# Designing a minibinder for flavin prenyltransferase PAD1

The target is mitochondrial flavin prenyltransferase PAD1 from leotiomyceta.

Target sequence: MARHLPAQTRYQSSSSPGPNGRPKRIVVAVTGATGSPLAVALLQRLRELDVETHLVMSKWGGATLKYELEVPNNTTSYLESLASVTHSSLDVSASLSSGSFRTDGMIVVPCSMKTLAGIRMGYDNDLIVRAASVTLKERRRLVLVARETPLTSIYLENMLEVTKAGAVVFPPVMAFYTRPSSVDDMVQQSVMRMIDLLDLEVIDGDMQDEARWSGFDWAAKGKQNAYCMNTGHP

Starting binder: GREERKREIWAILRALFRRLKAQDAAIDAIEEKMDRNGPKDPAERAEYFRLMREYQATDDEQDRYIIELSALA

Predicted complex (target, then binder):
Amino acid sequence: MARHLPAQTRYQSSSSPGPNGRPKRIVVAVTGATGSPLAVALLQRLRELDVETHLVMSKWGGATLKYELEVPNNTTSYLESLASVTHSSLDVSASLSSGSFRTDGMIVVPCSMKTLAGIRMGYDNDLIVRAASVTLKERRRLVLVARETPLTSIYLENMLEVTKAGAVVFPPVMAFYTRPSSVDDMVQQSVMRMIDLLDLEVIDGDMQDEARWSGFDWAAKGKQNAYCMNTGHP
Amino acid sequence: GREERKREIWAILRALFRRLKAQDAAIDAIEEKMDRNGPKDPAERAEYFRLMREYQATDDEQDRYIIELSALA
Repeated sequence: MARHLPAQTRYQSSSSPGPNGRPKRIVVAVTGATGSPLAVALLQRLRELDVETHLVMSKWGGATLKYELEVPNNTTSYLESLASVTHSSLDVSASLSSGSFRTDGMIVVPCSMKTLAGIRMGYDNDLIVRAASVTLKERRRLVLVARETPLTSIYLENMLEVTKAGAVVFPPVMAFYTRPSSVDDMVQQSVMRMIDLLDLEVIDGDMQDEARWSGFDWAAKGKQNAYCMNTGHP
Repeated sequence: GREERKREIWAILRALFRRLKAQDAAIDAIEEKMDRNGPKDPAERAEYFRLMREYQATDDEQDRYIIELSALA
């Protein structure tokens, strides 16, 4: 029995359709590292873009999510409600295990260093690692939102080796040159970068181009930036 | 040597995977009970946390072996 909730007309913007006119299909994996708000925000944005999302959540990823979002009764159900299809991380018989199931990319957000190491080594008993291996062998975009600090030499070597294998390692580092006014602004900026890395064409709509930095704009004096105006910059 | 140690680690990882599958099924079962009964039952809640602790320990063991395997690559 498959639970399919097609991404529907509630979106204000969209991405270009995938091959054969169907919605783009993205695997979203959630593992046990800090950064659960990034996963929520990404799924919200992908739904707005009319992307068919396939969610895989590790058991520890679900536990981290419940802890960080402080909504224990509804948090996992809410995340699942944002996705088109949900898969168990231990069900290696799922469609995601086969290259014949066409996807347009995969993102692991957040990506634990255990998961990243498993991808490097081809430990395919885990559906998340299996789907990532399929994504790499089919030459589809794989984005690993790796959160770990500080880093050991082993972790750095593993990051290098998955990069050589074709993955994009995207640590969710803070950016202040975009002049964020809140933590949520930083989350949204990171999510827009993730969407760009997934090679999704964003068609005109509610997606804010301001979340993508386009260079310093010294002439934007009419822009309301309460931070700059309130601090009395010299 | 190195190749023999890799084979040993892969055998260990297969055994740990079987254990994780069994633990996941036990956690799913208690989660289903808690969804039906609500979060009020202290015994079900205590069992859930015990199972999650055991899962975490198995997961940590798997992590150590995956990291060792990557260092042998």

Every structure and change in binding described here is a computed prediction, not a measurement.

Trial 1. With I67F, in the binder's second helix, predicted binding stays about level with the starting design. Neither version settles into a reliable position on the target, so there are no contacts to compare. The start remains the working design.

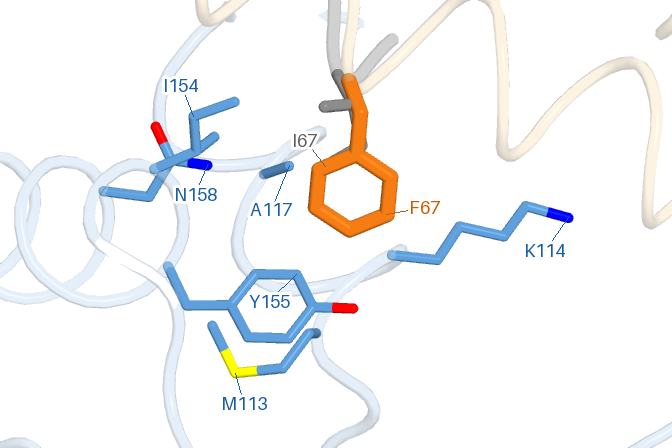
I67F near target M113, K114, I154 and Y155, with the old side chain in gray, the new one in orange and target residues in blue. Each close-up shows one of several predicted models, with close polar atoms joined by dashes; only those that persist from model to model count as bonds in the text.

Trial 2. Next come F17A in the first helix and M52W in the second, and the predicted call is no real change. One aromatic ring goes and another arrives, but the binder's placement is still uncertain. Neither mutation is kept.

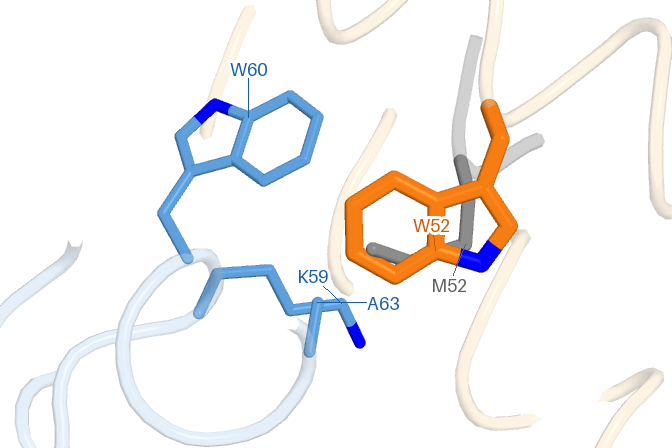
M52W with target K59, W60 and A63.

Trial 3. Q62E, in the second helix, likely favors complex formation. The model now places the binder with confidence: E62 lies against target K114 and Y123, making a salt bridge to the lysine and a hydrogen bond to the tyrosine. Glutamate is close to glutamine in shape, so its negative charge is probably what anchors it beside K114. This becomes the working design.

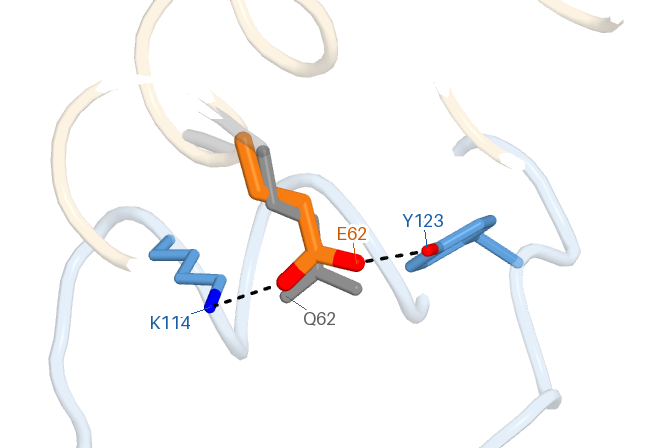
Q62E with target K114 and Y123.

Trial 4. Next to the working design, the K21R variant is predicted to bind about equally well. On the first helix, lysine only grazes target L90, while arginine rests against it. Elsewhere, binder D59 loses its packing with target K114, which may offset the gain. K21 stays.

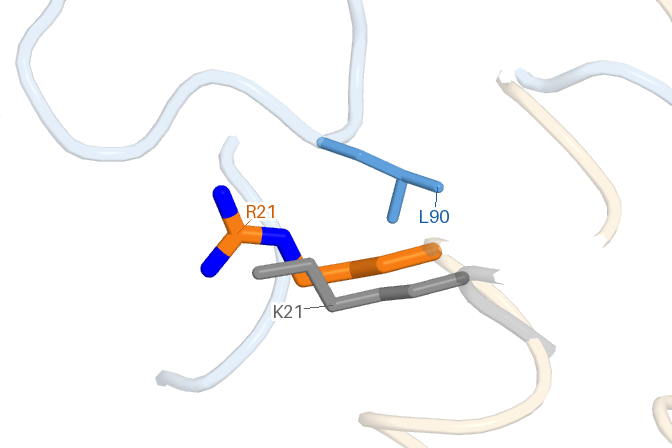
K21R with target L90.

Trial 5. For the variant with F17K, M52F and I67V, predicted binding strength shrinks sharply. Before, F17 touched target L90 and N125, M52 touched target K59 and W60, and I67 touched target I154 and Y155. Now the binder has no dependable placement. Putting a charge at 17 or shortening 67 could each cost hydrophobic contact, but the three mutations cannot be separated, and all are dropped.

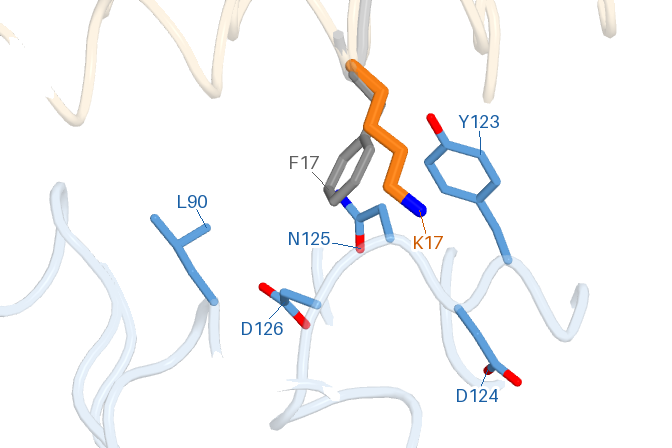
F17K with target L90, Y123 and N125.

Trial 6. With Y48W, Q56I and S70Y, all in the second helix, predicted binding deteriorates badly, and the binding position again becomes uncertain. Y48 had only brushed target K66, Q56 lay against target W60, and S70 touched target M121 while hydrogen bonding to target N158. A bulky tyrosine may be unable to reproduce serine's close bond, though the other mutations could also be responsible. The working design stands.

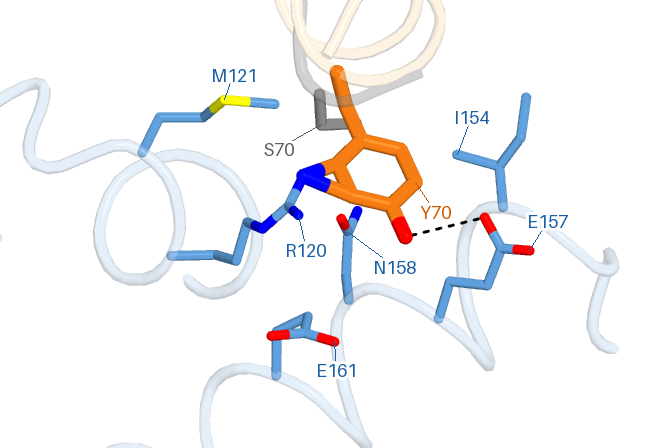
S70Y with target M121, I154 and N158.

Trial 7. For Q56E, the predicted call is little effect on binding. Glutamate leans on target W60 just as glutamine did. The same swap helped at position 62, but here the new charge gains no salt bridge, and it is not kept.

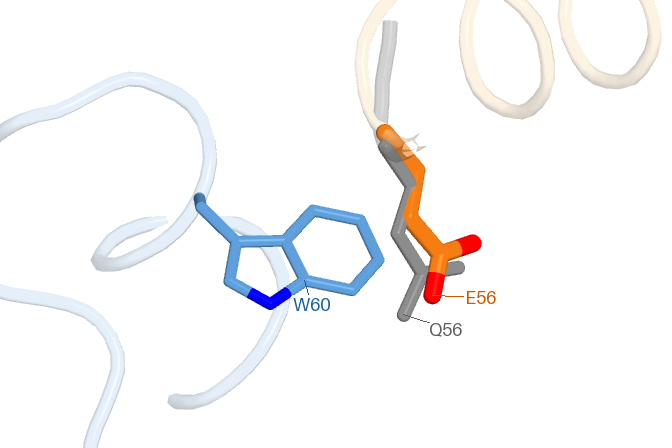
Q56E with target W60.

Trial 8. F17A together with M52F likely favors complex formation. A17 gives up target L90 but still touches N125. F52 keeps methionine's contacts with target K59 and W60 and also reaches target A63, while binder D59 gains a hydrogen bond to W60. A flat ring plausibly covers this helical patch better, although neither mutation is tested alone. Both join the working design.

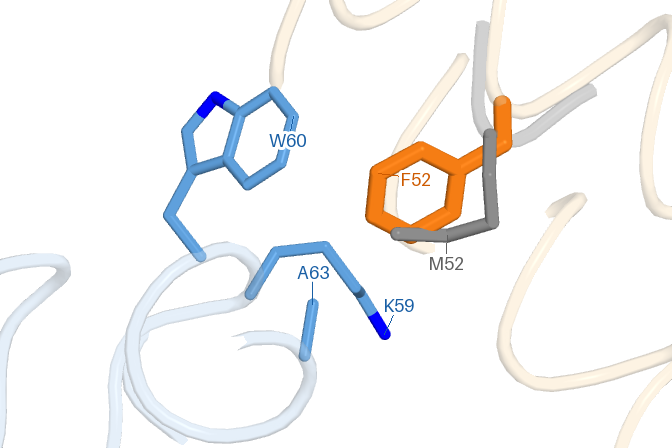
M52F with target K59, W60 and A63.

Trial 9. Against the working design, the variant with D24M and S70A is predicted to bind far worse, and it loses its defined position. D24, on the first helix, had packed against target K59 and L90 and formed a salt bridge with K59. Methionine cannot make that bridge, and alanine lacks the hydroxyl S70 offered to target N158. Either loss may matter, and both mutations are discarded.

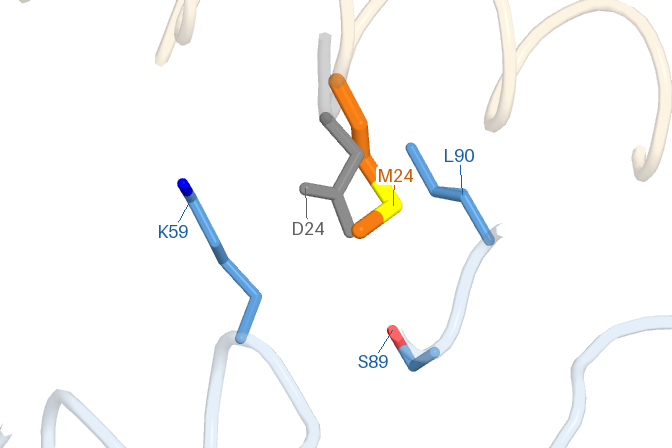
D24M with target K59, S89 and L90.

Trial 10. For the I66L variant, predicted binding strength grows. Leucine keeps isoleucine's contacts with target K114 and Y123 but no longer touches A117. Binder A17, S70 and A71 also lose packing against target N125, M121 and I154, respectively. The contacts do not explain the gain, though leucine generally suits a helix better than isoleucine. L66 is carried forward.

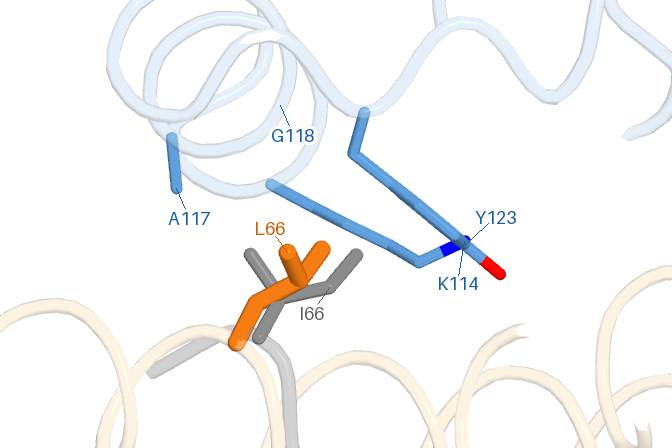
I66L with target K114, A117, G118 and Y123.

Trial 11. With Q56D and I67F, predicted binding is essentially unchanged. D56 still touches target W60, and F67 meets target I154 and Y155 as isoleucine did. Binder D59 loses its hydrogen bond to W60. The larger ring finds no new partners in this combination, and the pair is set aside.

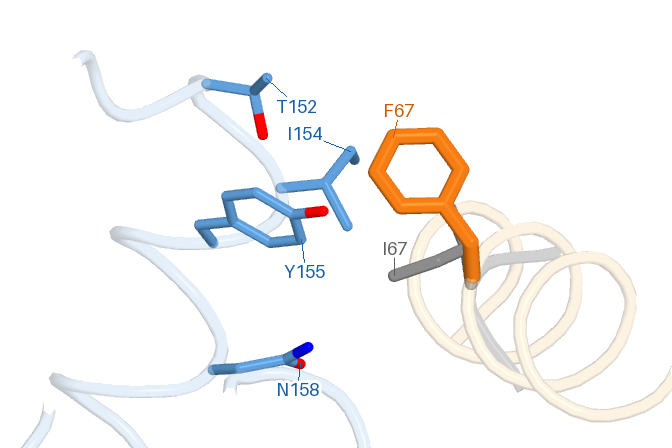
I67F with target I154, Y155 and N158.

Trial 12. For F52A with Y55W, the predicted call is a large drop in binding. Alanine keeps no stable hold on the patch F52 covered, while W55 adds target W60 to tyrosine's contact with K59. Binder I27 loses target K59, and binder E31 loses its salt bridges to target K59 and K66. New contacts, including binder M34 and P39 on target Y67, suggest a shifted fit that fails to compensate. Neither mutation is kept.

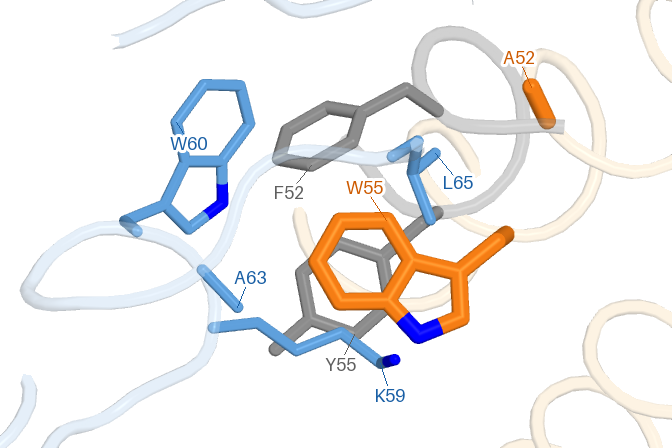
Y55W and F52A with target K59, W60 and A63.

Trial 13. A17L likely disfavors complex formation, and strongly. Alanine only skims target Y123 and N125, whereas leucine presses against N125. A branched hydrophobe may fit poorly beside this polar loop residue, but earlier designs accommodated the larger phenylalanine, so size alone is no explanation and the cause remains unclear. A17 stays.

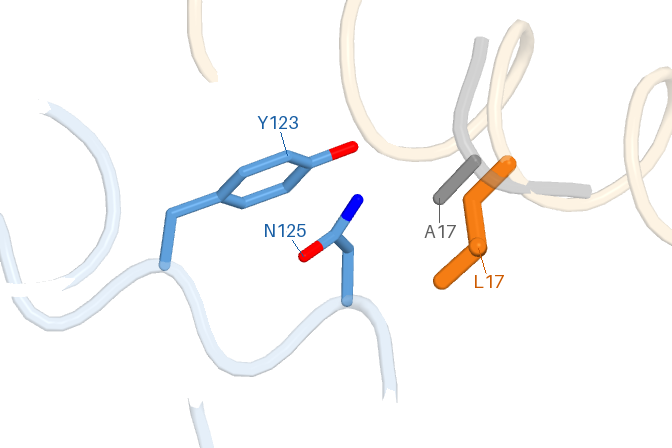
A17L with target Y123 and N125.

Trial 14. Compared with the working design, the variant with F52W and E62A is predicted to bind much worse. W52 touches the same target residues as F52. A62, however, gives up the salt bridge to target K114 and the hydrogen bonds to target Y123 and N125. Binder L66 and F52's fellow helix residue I67 lose target K114 and Y155, despite some added packing from the first helix. Together with trial 3, this points to the missing glutamate as the probable cause. Both mutations are dropped.

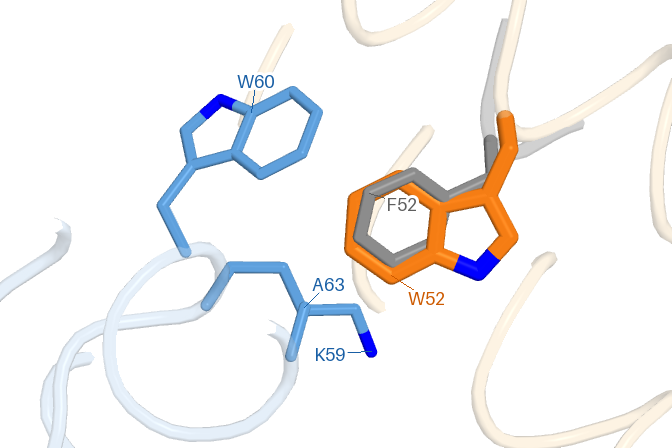
F52W with target K59, W60 and A63.

Trial 15. For the variant with Q56M, D63A and I67F, predicted binding strength rises. M56 stays on target W60, and binder A63 stays on target K114. F67 now reaches target M113, K114 and A117 as well as I154 and Y155. Binder L66, S70 and A71 gain contact with target G118, M121 and I154, respectively. Since I67F brought no gain in trials 1 and 11, the smaller residue at 63 may let the ring settle deeper, but no single mutation can take the credit. All three enter the working design.

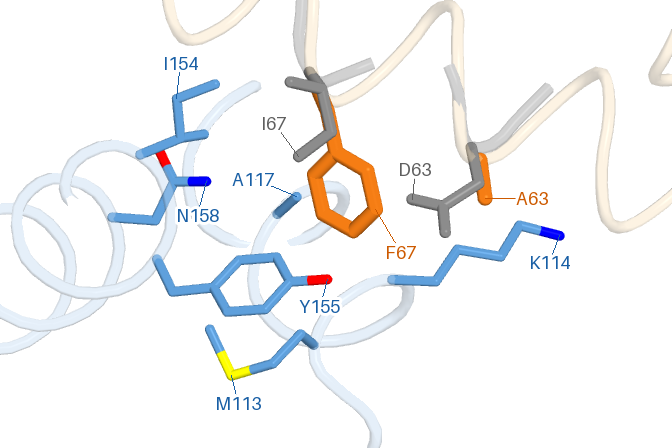
I67F and D63A with target M113, K114, A117, I154 and Y155.

Trial 16. With L13N, M56L and A63K, predicted binding deteriorates steeply. Each position keeps its partner: N13 retains the packing and backbone hydrogen bond with target Y123, L56 touches target W60, and K63 touches target K114. Yet binder D59, F67 and A71 lose packing against target W60, K114 and I154, respectively. Repulsion between binder K63 and target K114 is a plausible cause, though it is not isolated. The mutations are not kept.

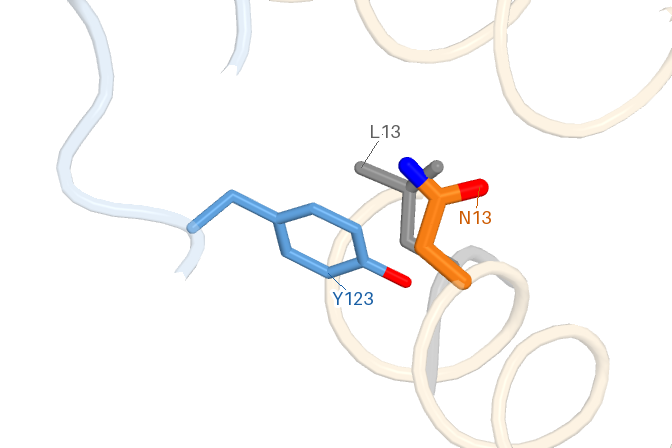
L13N with target Y123.

The best design overall comes from trial 15. It carries F17A, M52F, Q56M, Q62E, D63A, I66L and I67F, has a confidently modelled interface, and is predicted to bind far better than the start.

Final binder: GREERKREIWAILRALARRLKAQDAAIDAIEEKMDRNGPKDPAERAEYFRLFREYMATDDEEARYLFELSALA

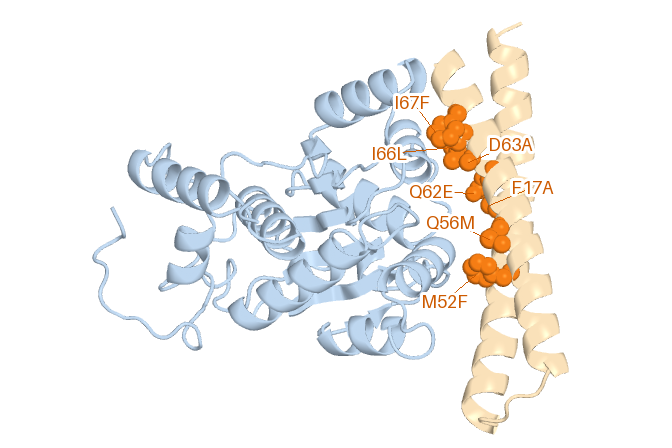
The final complex, with the target in pale blue, the binder in pale orange and side chains that differ from the start as orange spheres.

So what does this target want? The predictions favor acidic side chains facing its lysines. Binder E62 has the clearest support, pairing with target K114 and hydrogen bonding to Y123. Binder D59 also pairs with K114, while D24, D28 and E31 gather around target K59.

Around those charges, the predictions favor fitted hydrophobic packing: binder F52 over target K59 and A63, M56 on W60, L66 against K114, G118 and Y123, and F67 among M113, A117, I154 and Y155. Binder W10 and L13 add contact with target Y123. Small residues round out the design, with alanine at binder positions 17 and 63 and serine at 70 bonding to target N158.

The predictions argue against leucine at 17 and show no benefit from an acid at 56. More tentatively, since these changes came in combinations, they argue against removing the acids at 24 and 62, shrinking 52 to alanine, replacing S70, or placing a lysine at 63 beside target K114.